The target is a probable bacterial 2-phosphosulfolactate phosphatase.

Target sequence: MNIDLYLLPDLYDADNSKEYGVIIDLLRNSTMITKLFENGIYELVPISSVSSISKFKEFIKFGERNSIKIKGFDYGNSPYEIKDLDFSRKKGVIYSTNGTRAIIRIGQYIPNLIIASMRNMESVVKHIKKIGADISIVLSGQNNLIALEDVYCGGFLMDSLLEEKLDITMNDSAYLSLISYRAVKHSLKNAVRKTEHGKELIWKGFEKDIDMALEKNVTDLIPLYHAGIIHSIRHV

Starting nanobody, numbered sequentially rather than by an antibody scheme: QVQLQESGGGLVQAGGSLRLSCAASGNVFSIYMQGWYRQAPGKEREFVAGINSRKILYADSVKGRFTISRDNAKNTVYLQMNSLKPEDTAVYYCAALGRFDVDMYWGQGTQVTVSS

Predicted starting complex, target first:
């Protein structure tokens, strides 16, 4: 199994297209998407432009700019703020500055995008093992800069894949993610809090979103992006 | 290990202006971000503004009316509050976030009262 990790969406090699990929945006988009499906949401549409929101009259609207809820949206992108809400059988639309743009951009090249977080990592790894094909991992970053928390989450994915005793070939970016995670895995909360995005979230009062992003393996739900829409699947 | 001292609070009529100051002392090189929070009676403490060498952040409720600035030589951060409204009435706390310990440091607070 060949695993290519891309530290940013802009580094993605379109000539290396695959049937399956993984998107990671640990703070907060991947964590938020996972939590929405844990809370029962039926369908989630990622958008890359706020102006598209008028198409989604009956949809619950999730969106942030600079970590803060967009005026006119129902919720921001805080998994903690929605943690006790029931979205059973509801449809949603989600906007984030970096994460939904990464999904939509990479989705032009890879038809099936798994949304991975620490919350669903075991199920994601088992699903990748069942697929048995080569995988691209794309880290979303922040404003076209490497997000170190995404590197740690990518490293957790790589470390978990190696524990499944798969014969894996990885590129240097995947190896960088692996060694970076292994260096901090016993103090991961402190390491994520010290990242630029972690500190910004703390300053803006979203520290509990970090705690939720670091809950490992609490759901078996796997959000899958295909043809413009995210639906949940369960690993088997 | 970081001490914060704010000044400049007071009573002002709606539409008026006020300037807050916050001097940092102690281990000032350990500061990641410095700025202000506020707490209205019966409400939670909320983010107002923050500044460091790379970015300036504002809460949506104050954007365009408040300006945060920094005098690096004095390790002092200023909040210029213009077009004040009665809903801006609160205790304003200077705050700093530590770069390495990632702890919040708080001033004692200064009362800002905007009369109609």
């Amino acid at each position: 199994m060949n695993i290519d990790l891309y530290l940013l969406p802009d580094l993605y090699d379109a000539d290396n297209s695959k049937e399956y990929g993984v998107i990671i945006d640990l703070l907060r988009n991947s964590t938020m998407i996972t939590k929405l499906f844990e809370n029962g949401i039926y369908e989630l549409v990622p958008i890359s432009s706020v102006s598209s929101i008028s198409k989604f009259k009956e949809f619950i609207k999730f969106g942030e700019r600079n970590s803060i809820k967009i005026k006119g949206f129902d919720y921001g992108n805080s998994p903690y703020e929605i943690k006790d809400l029931d979205f059973s059988r509801k449809k949603g639309v989600i906007y984030s500055t970096n994460g939904t743009r990464a999904i939509i951009r990479i989705g032009q090249y890879i038809p099936n995008l798994i949304i991975a977080s620490m919350r669903n990592m075991e199920s994601v790894v088992k699903h990748i093992k069942k697929i048995g094909a080569d995988i691209s991992i794309v880290l979303s970053g922040q404003n076209n800069l490497i997000a170190l928390e995404d590197v740690y989450c990518g490293g957790f994915l790589m470390d978990s894949l190696l524990e499944e005793k798969l014969d894996i070939t990885m590129n240097d970016s995947a190896y960088l993610s692996l060694i970076s995670y292994r260096a901090v895995k016993h103090s991961l909360k402190n390491a994520v809090r010290k990242t630029e995005h972690g500190k910004e979230l703390i300053w803006k009062g979203f520290e509990k979103d970090i705690d939720m992003a670091l809950e490992k393996n609490v759901t078996d739900l796997i959000p899958l992006y295909h043809a413009g829409i995210i639906h949940s699947i369960r690993h088997v | 290990q970081v001490q914060l001292q704010e000044s400049g609070g007071g009573l002002v009529q709606a539409g008026g202006s006020l300037r807050l100051s916050c001097a940092a002392s102690g281990n000032v090189f350990s500061i990641y971000m410095q700025g202000w929070y506020r707490q209205a009676p019966g409400k939670e403490r909320e983010f107002v503004a923050g500044i460091n060498s790379r970015k300036i952040l504002y809460a949506d409720s104050v954007k365009g009316r408040f300006t945060i600035s920094r005098d690096n030589a004095k390790n002092t951060v200023y909040l210029q509050m213009n077009s004040l409204k009665p809903e801006d009435t609160a205790v304003y706390y200077c705050a700093a976030l530590g770069r390495f310990d990632v702890d919040m440091y708080w001033g004692q607070g200064t009362q800002v009262t905007v009369s109609s």

Nothing here was measured; all structures and outcomes are computed predictions.

The first variant is Leu97→Phe + Arg99→Tyr, both in CDR3. Leu97 lies against target Lys199, Ile202 and Trp203, while Arg99 only grazes Lys199. The verdict: probably a far worse binder than the starting design, which remains the incumbent. No reliable bound arrangement emerges, so the contacts cannot say which substitution is responsible.

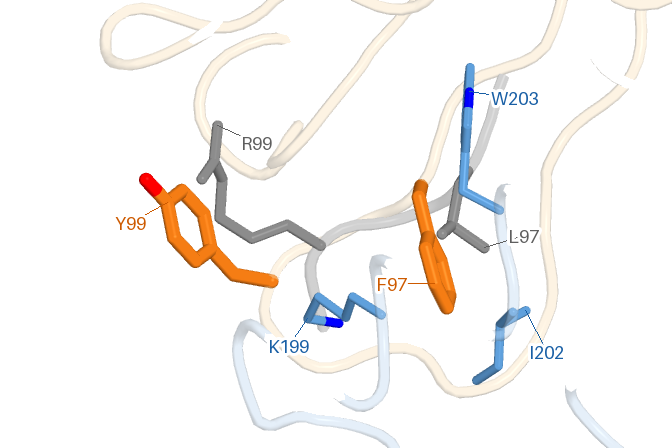
Leu97→Phe + Arg99→Tyr, with old side chains in gray, new ones in orange, and target Lys199, Ile202 and Trp203 in blue. Dashes in these pictures mark polar contacts in a single prediction; the discussion ignores those that don't recur across predictions.

Next, Leu97→Phe is paired with Leu57→Phe in CDR2, where the leucine touches target Lys204. With both made, the binder is predicted to grip more tightly, and it becomes the incumbent. Phe57 spans target Glu200 and Lys204, Phe97 keeps target Lys199 and Ile202 but leaves Trp203, and the backbone of binder Gly98 hydrogen-bonds to target Lys199. The rings may cover the aliphatic stems of these charged residues better, though neither can be credited alone.

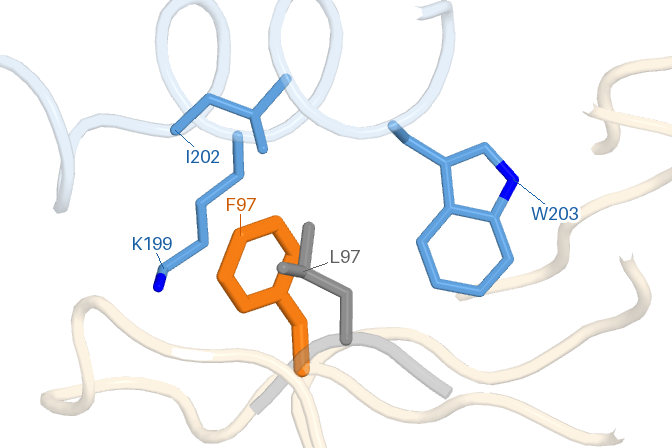
Leu97→Phe beside target Lys199, Ile202 and Trp203.

Gly35→Ser + Val102→Ile changes a CDR1 glycine at the edge of target Trp203 and a CDR3 valine resting on target Asn190 and Lys194. Binding is expected to fall sharply relative to the incumbent. The nanobody can no longer be placed with confidence. Both substitutions add bulk, so crowding is one possibility.

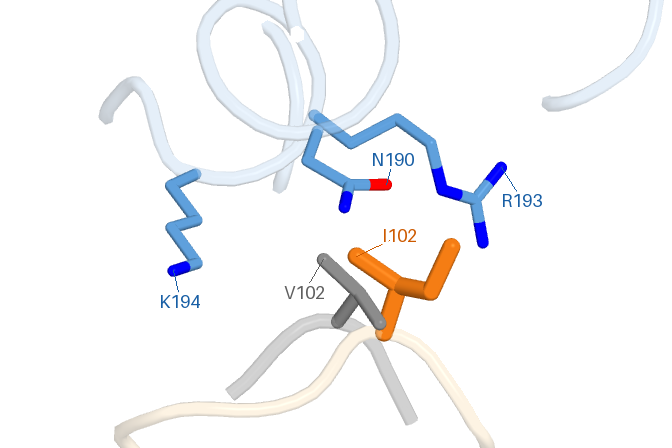
Val102→Ile with target Asn190, Arg193 and Lys194.

Gly35→Thr + Phe100→Val alters the same glycine and a CDR3 ring that brushes target Lys194. Upon these substitutions, the complex is predicted to form much less readily. Again there is no dependable structure to inspect, but the shared position suggests there is little room for a side chain at binder position 35.

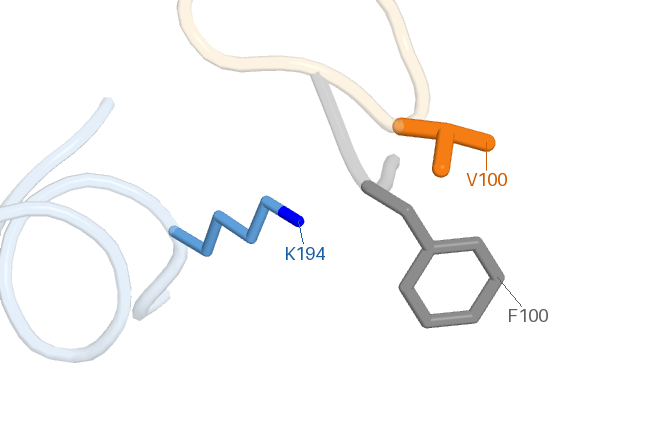
Phe100→Val near target Lys194.

Lys55→Gly + Val102→Pro replaces a CDR2 lysine salt-bridged to target Glu200, along with the valine on target Asn190 and Lys194. Here the pair greatly lowers predicted binding. Pro102 retains the valine's contacts and adds a backbone hydrogen bond to target Arg193, which also pairs with binder Asp103. However, Gly55 makes no lasting contact and binder Phe57 slips off target Glu200, losses that may outweigh the gains in this setting.

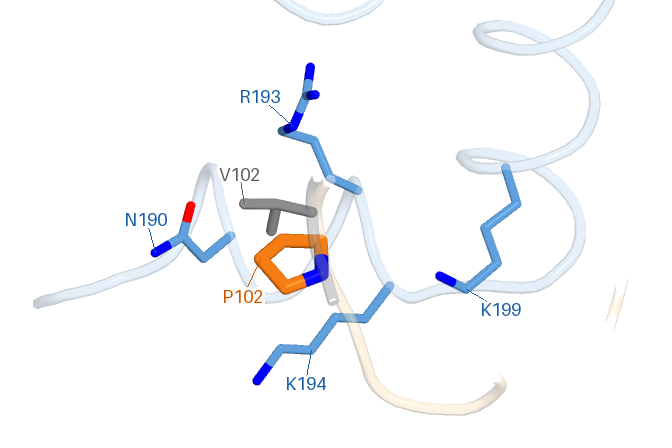
Val102→Pro among target Asn190, Arg193, Lys194 and Lys199.

Lys55→Gly + Phe57→His changes that lysine together with the ring lying across target Glu200 and Lys204. Once these are introduced, the modelled interaction weakens severely. His57 touches and hydrogen-bonds to target Lys204, but neither new residue engages Glu200. Giving up both the bridge and the packing on that glutamate, with nothing in their place, is a plausible cause.

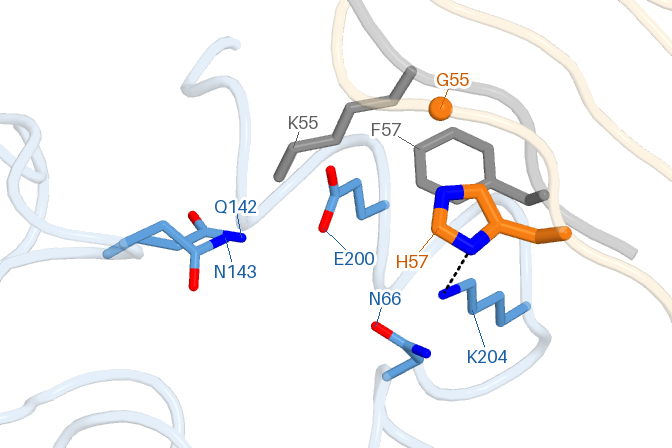
Lys55→Gly + Phe57→His with target residues including Gln142, Glu200 and Lys204.

In Phe97→Ile + Val102→Glu, the outgoing ring sits on target Lys199 and Ile202, and the valine on target Asn190 and Lys194. This one is predicted to be a worse binder. Yet Ile97 adds target Trp203 to the ring's contacts, and Glu102 gains a salt bridge to target Arg193. The contacts do not explain the decline, a reminder that extra interactions need not add up to a better design.

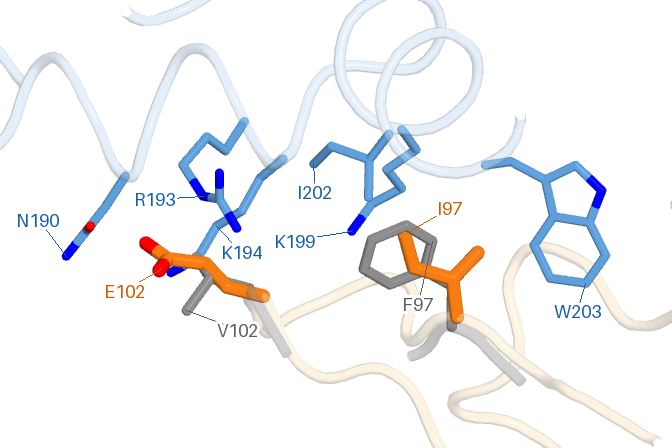
Phe97→Ile + Val102→Glu with target Asn190, Arg193, Lys194, Lys199, Ile202 and Trp203.

Gly35→Tyr + Val102→His returns to the glycine near target Trp203 and the valine against target Asn190 and Lys194. With these made, the binder is expected to hold far more loosely than the incumbent. No trustworthy complex is found. Serine, threonine and tyrosine at binder position 35 now share that result, which points to a need for glycine, although each came with a second substitution.

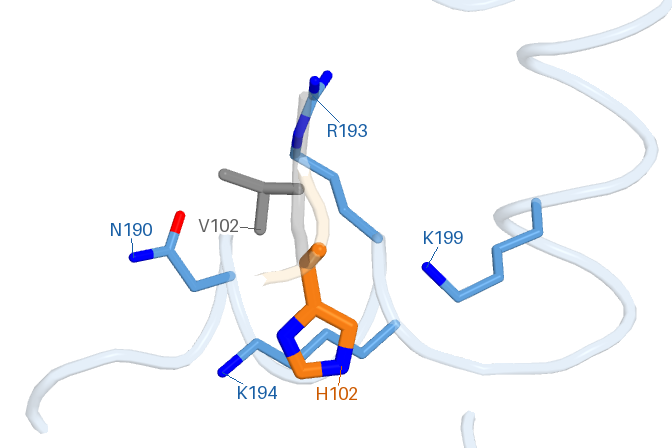
Val102→His, overlaid on the earlier design's pose, with target Asn190, Arg193, Lys194 and Lys199.

Tyr32→Phe + Gly98→Leu involves a CDR1 ring against target Glu196 and Lys199, and the CDR3 glycine whose backbone bonds to that lysine. Binding is expected to increase, making this the new incumbent. Both positions keep their contacts, and binder Phe97 now reaches target Trp203. The tyrosine hydroxyl appears dispensable, and leucine may steady the loop by restricting its backbone, but their contributions cannot be separated.

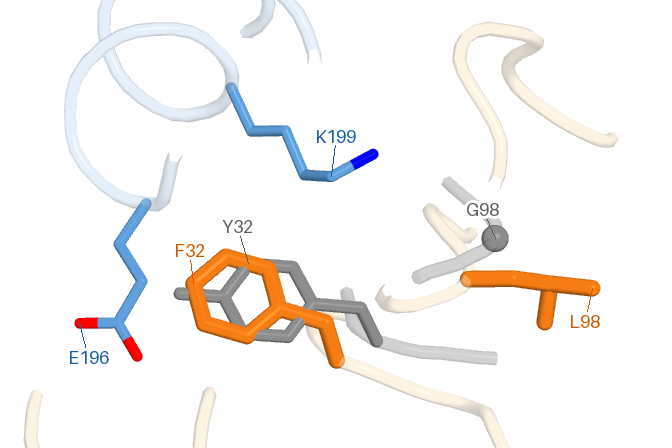
Tyr32→Phe + Gly98→Leu beside target Glu196 and Lys199.

Arg99→Tyr + Asp101→Ser removes two charges from CDR3. In the incumbent, Arg99 hydrogen-bonds to the backbone of target Lys194, and the backbone of Asp101 bonds to target Lys199. Upon this change, the complex is predicted to form less readily. Ser101 preserves the backbone bond, whereas Tyr99 merely skims target Lys199, so losing the arginine's hydrogen bond may be the cost.

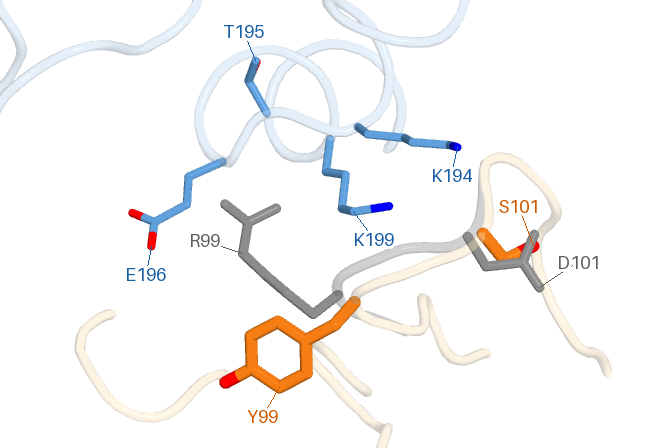
Arg99→Tyr + Asp101→Ser with target Lys194, Thr195, Glu196 and Lys199.

Phe97→His + Met104→Ile changes two CDR3 residues that touch target Trp203, with Phe97 also covering target Lys199 and Ile202. Here computed binding drops steeply. His97 loses target Ile202, and Ile104 has no stable contact. A smaller, more polar ring probably suits this greasy patch poorly, and branched isoleucine may lack methionine's reach.

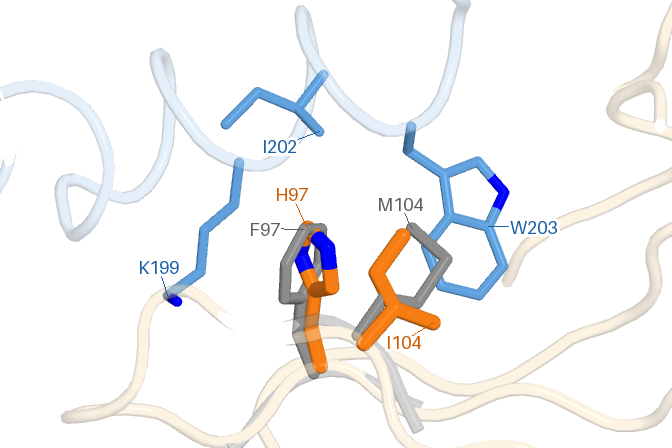
Phe97→His + Met104→Ile around target Lys199, Ile202 and Trp203.

Met33→Ile + Lys55→Gly replaces a CDR1 methionine lying on target Glu200 and Trp203, plus the lysine bridged to Glu200. Once they are introduced, the predicted interaction strengthens, and this variant takes over as incumbent. Ile33 extends the packing to target Lys199. Gly55 holds nothing, but binder Asn52 now hydrogen-bonds to target Glu200, while binder Arg54 leaves target Leu145 to bond with Gln142 and lie against Glu196. Unlike in the earlier Gly55 variants, neighbours seem to compensate for the lost bridge, so the glycine's effect probably depends on context.

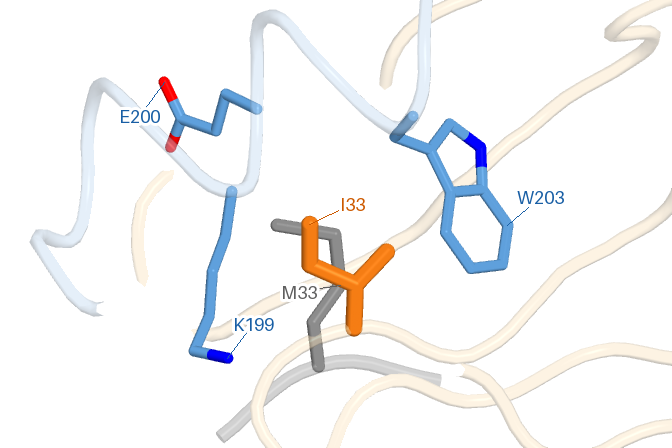
Met33→Ile against target Lys199, Glu200 and Trp203.

Asn52→Thr + Phe57→Leu alters that asparagine bonded to target Glu200 and the ring now spanning target Glu200, Trp203 and Lys204. The prediction: probably a worse binder. Thr52 finds no consistent partner, Leu57 keeps only target Lys204, and binder Arg54 loses its bond to target Gln142. The CDR2 contacts appear to depend on one another.

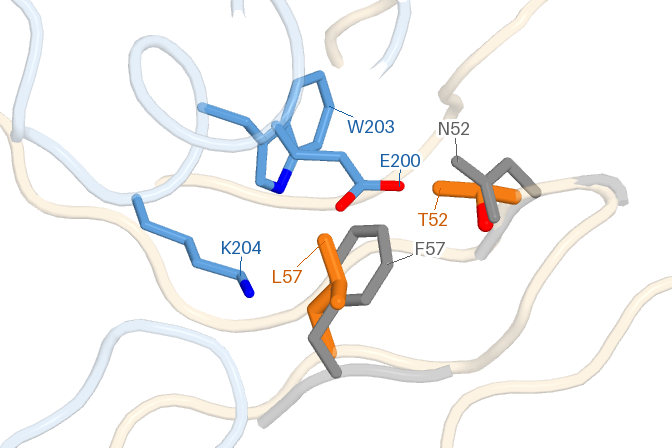
Asn52→Thr + Phe57→Leu with target Glu200, Trp203 and Lys204.

Phe57→Leu + Val102→Tyr swaps the same ring and the valine on target Asn190 and Lys194. With both made, the modelled grip is much looser than the incumbent's. Leu57 again misses target Glu200. Tyr102 keeps the valine's contacts and adds a backbone bond to target Arg193, but hydrogen bonds from binder Ala49 to target Trp203 and binder Arg99 to target Lys194 disappear. Leucine may cover too little, while tyrosine may shift CDR3.

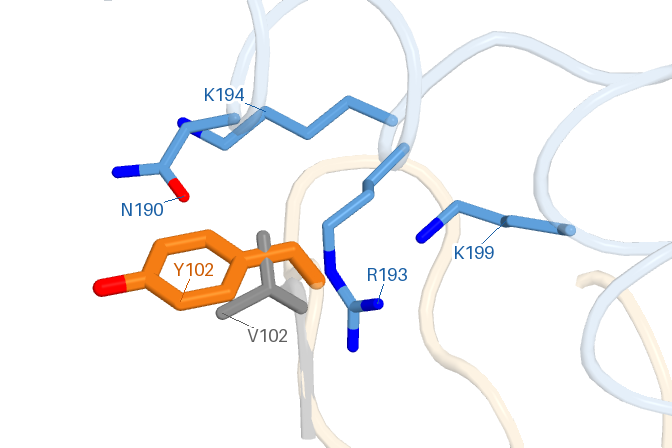
Val102→Tyr near target Asn190, Arg193, Lys194 and Lys199.

In Arg54→Glu + Phe100→Gly, the CDR2 arginine starts out salt-bridged to target Glu196 and Glu200 and bonded to Gln142, while the phenylalanine hardly meets target Lys194. Binding is expected to decrease. Glu54 puts a negative charge beside both target glutamates, making repulsion a likely contributor, though Gly100 could also loosen CDR3.

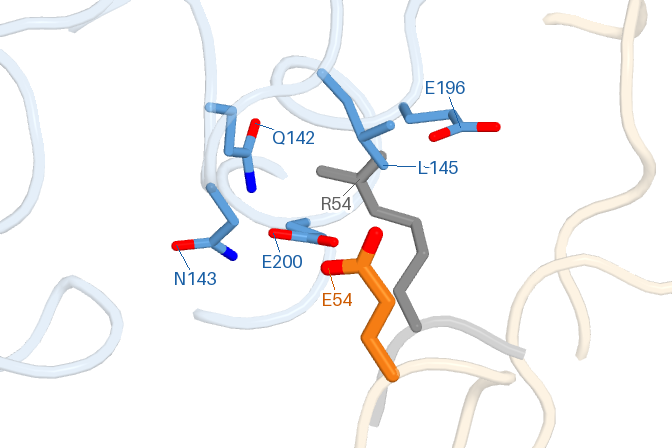
Arg54→Glu with target Gln142, Asn143, Leu145, Glu196 and Glu200.

Gly50→Pro + Phe97→Ile changes a CDR2 glycine just within reach of target Trp203 and the ring on target Lys199 and Ile202. The complex is then predicted to form far less readily. Both new residues touch target Trp203, but binder Ala49 and Phe57 lose their hold on it, and Ile97 misses target Ile202. Proline may distort the strand beside the tryptophan, although Ile97 also appeared in an earlier setback.

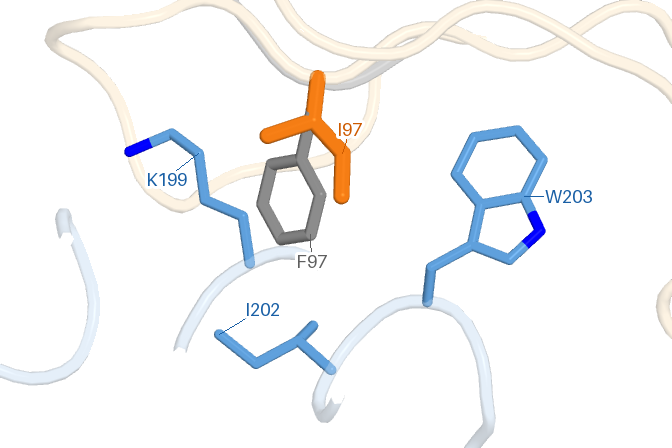
Phe97→Ile beside target Lys199, Ile202 and Trp203.

Phe32→Asn + Arg54→Asn replaces the ring on target Glu196 and Lys199 and the arginine bridging target Glu196 and Glu200. Here the substitutions lower predicted binding. Asn32 scarcely reaches the ring's former partners, and Asn54 offers only a hydrogen bond to target Glu200. Binder Arg99 picks up a salt bridge to target Glu196, apparently too little to replace the lost packing and charge.

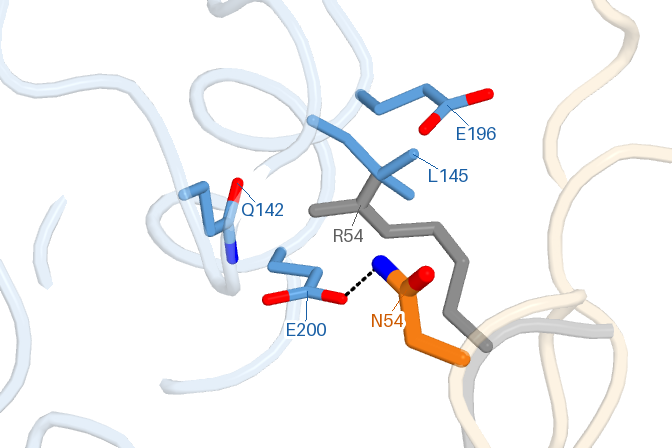
Arg54→Asn with target Gln142, Leu145, Glu196 and Glu200.

The best design overall carries Tyr32→Phe + Met33→Ile + Lys55→Gly + Leu57→Phe + Leu97→Phe + Gly98→Leu. It is predicted to bind far better than the starting nanobody, with a confidently modelled interface.

Its sequence: QVQLQESGGGLVQAGGSLRLSCAASGNVFSIFIQGWYRQAPGKEREFVAGINSRGIFYADSVKGRFTISRDNAKNTVYLQMNSLKPEDTAVYYCAAFLRFDVDMYWGQGTQVTVSS

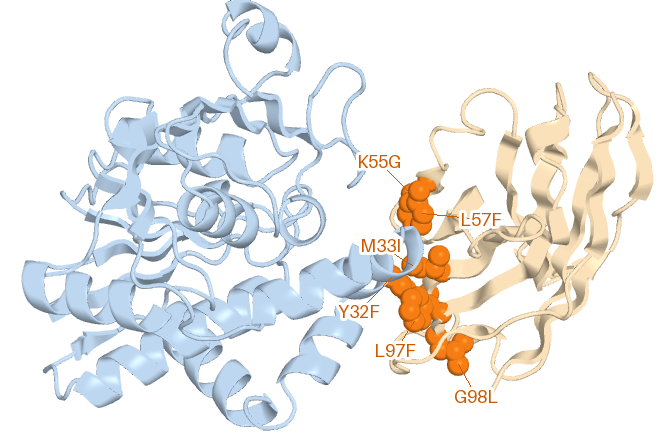
The whole final complex, with the target in pale blue, the binder in pale orange and side chains that differ from the start as orange spheres.

The predictions favor a binder that wraps hydrophobic side chains around the target's helical stretch from Glu196 to Lys204. Binder Ile33, Tyr37, Phe47, Phe57, Ala95 and Met104 surround target Trp203, and phenylalanines at binder positions 32, 57 and 97 cover target Ile202 and the stems of nearby charged residues. Around that core, they favor binder Arg54 facing target Glu196 and Glu200, binder Asn52 bonding to Glu200, and binder Arg99 and a compact Val102 by target Lys194.

They disfavor variants that replace binder Gly35 or Val102, put proline at 50 or an acid at 54, trade the phenylalanines for smaller or more polar residues, or remove Lys55 without other support for target Glu200. Since every variant changed two positions, each of these single-position preferences remains an inference.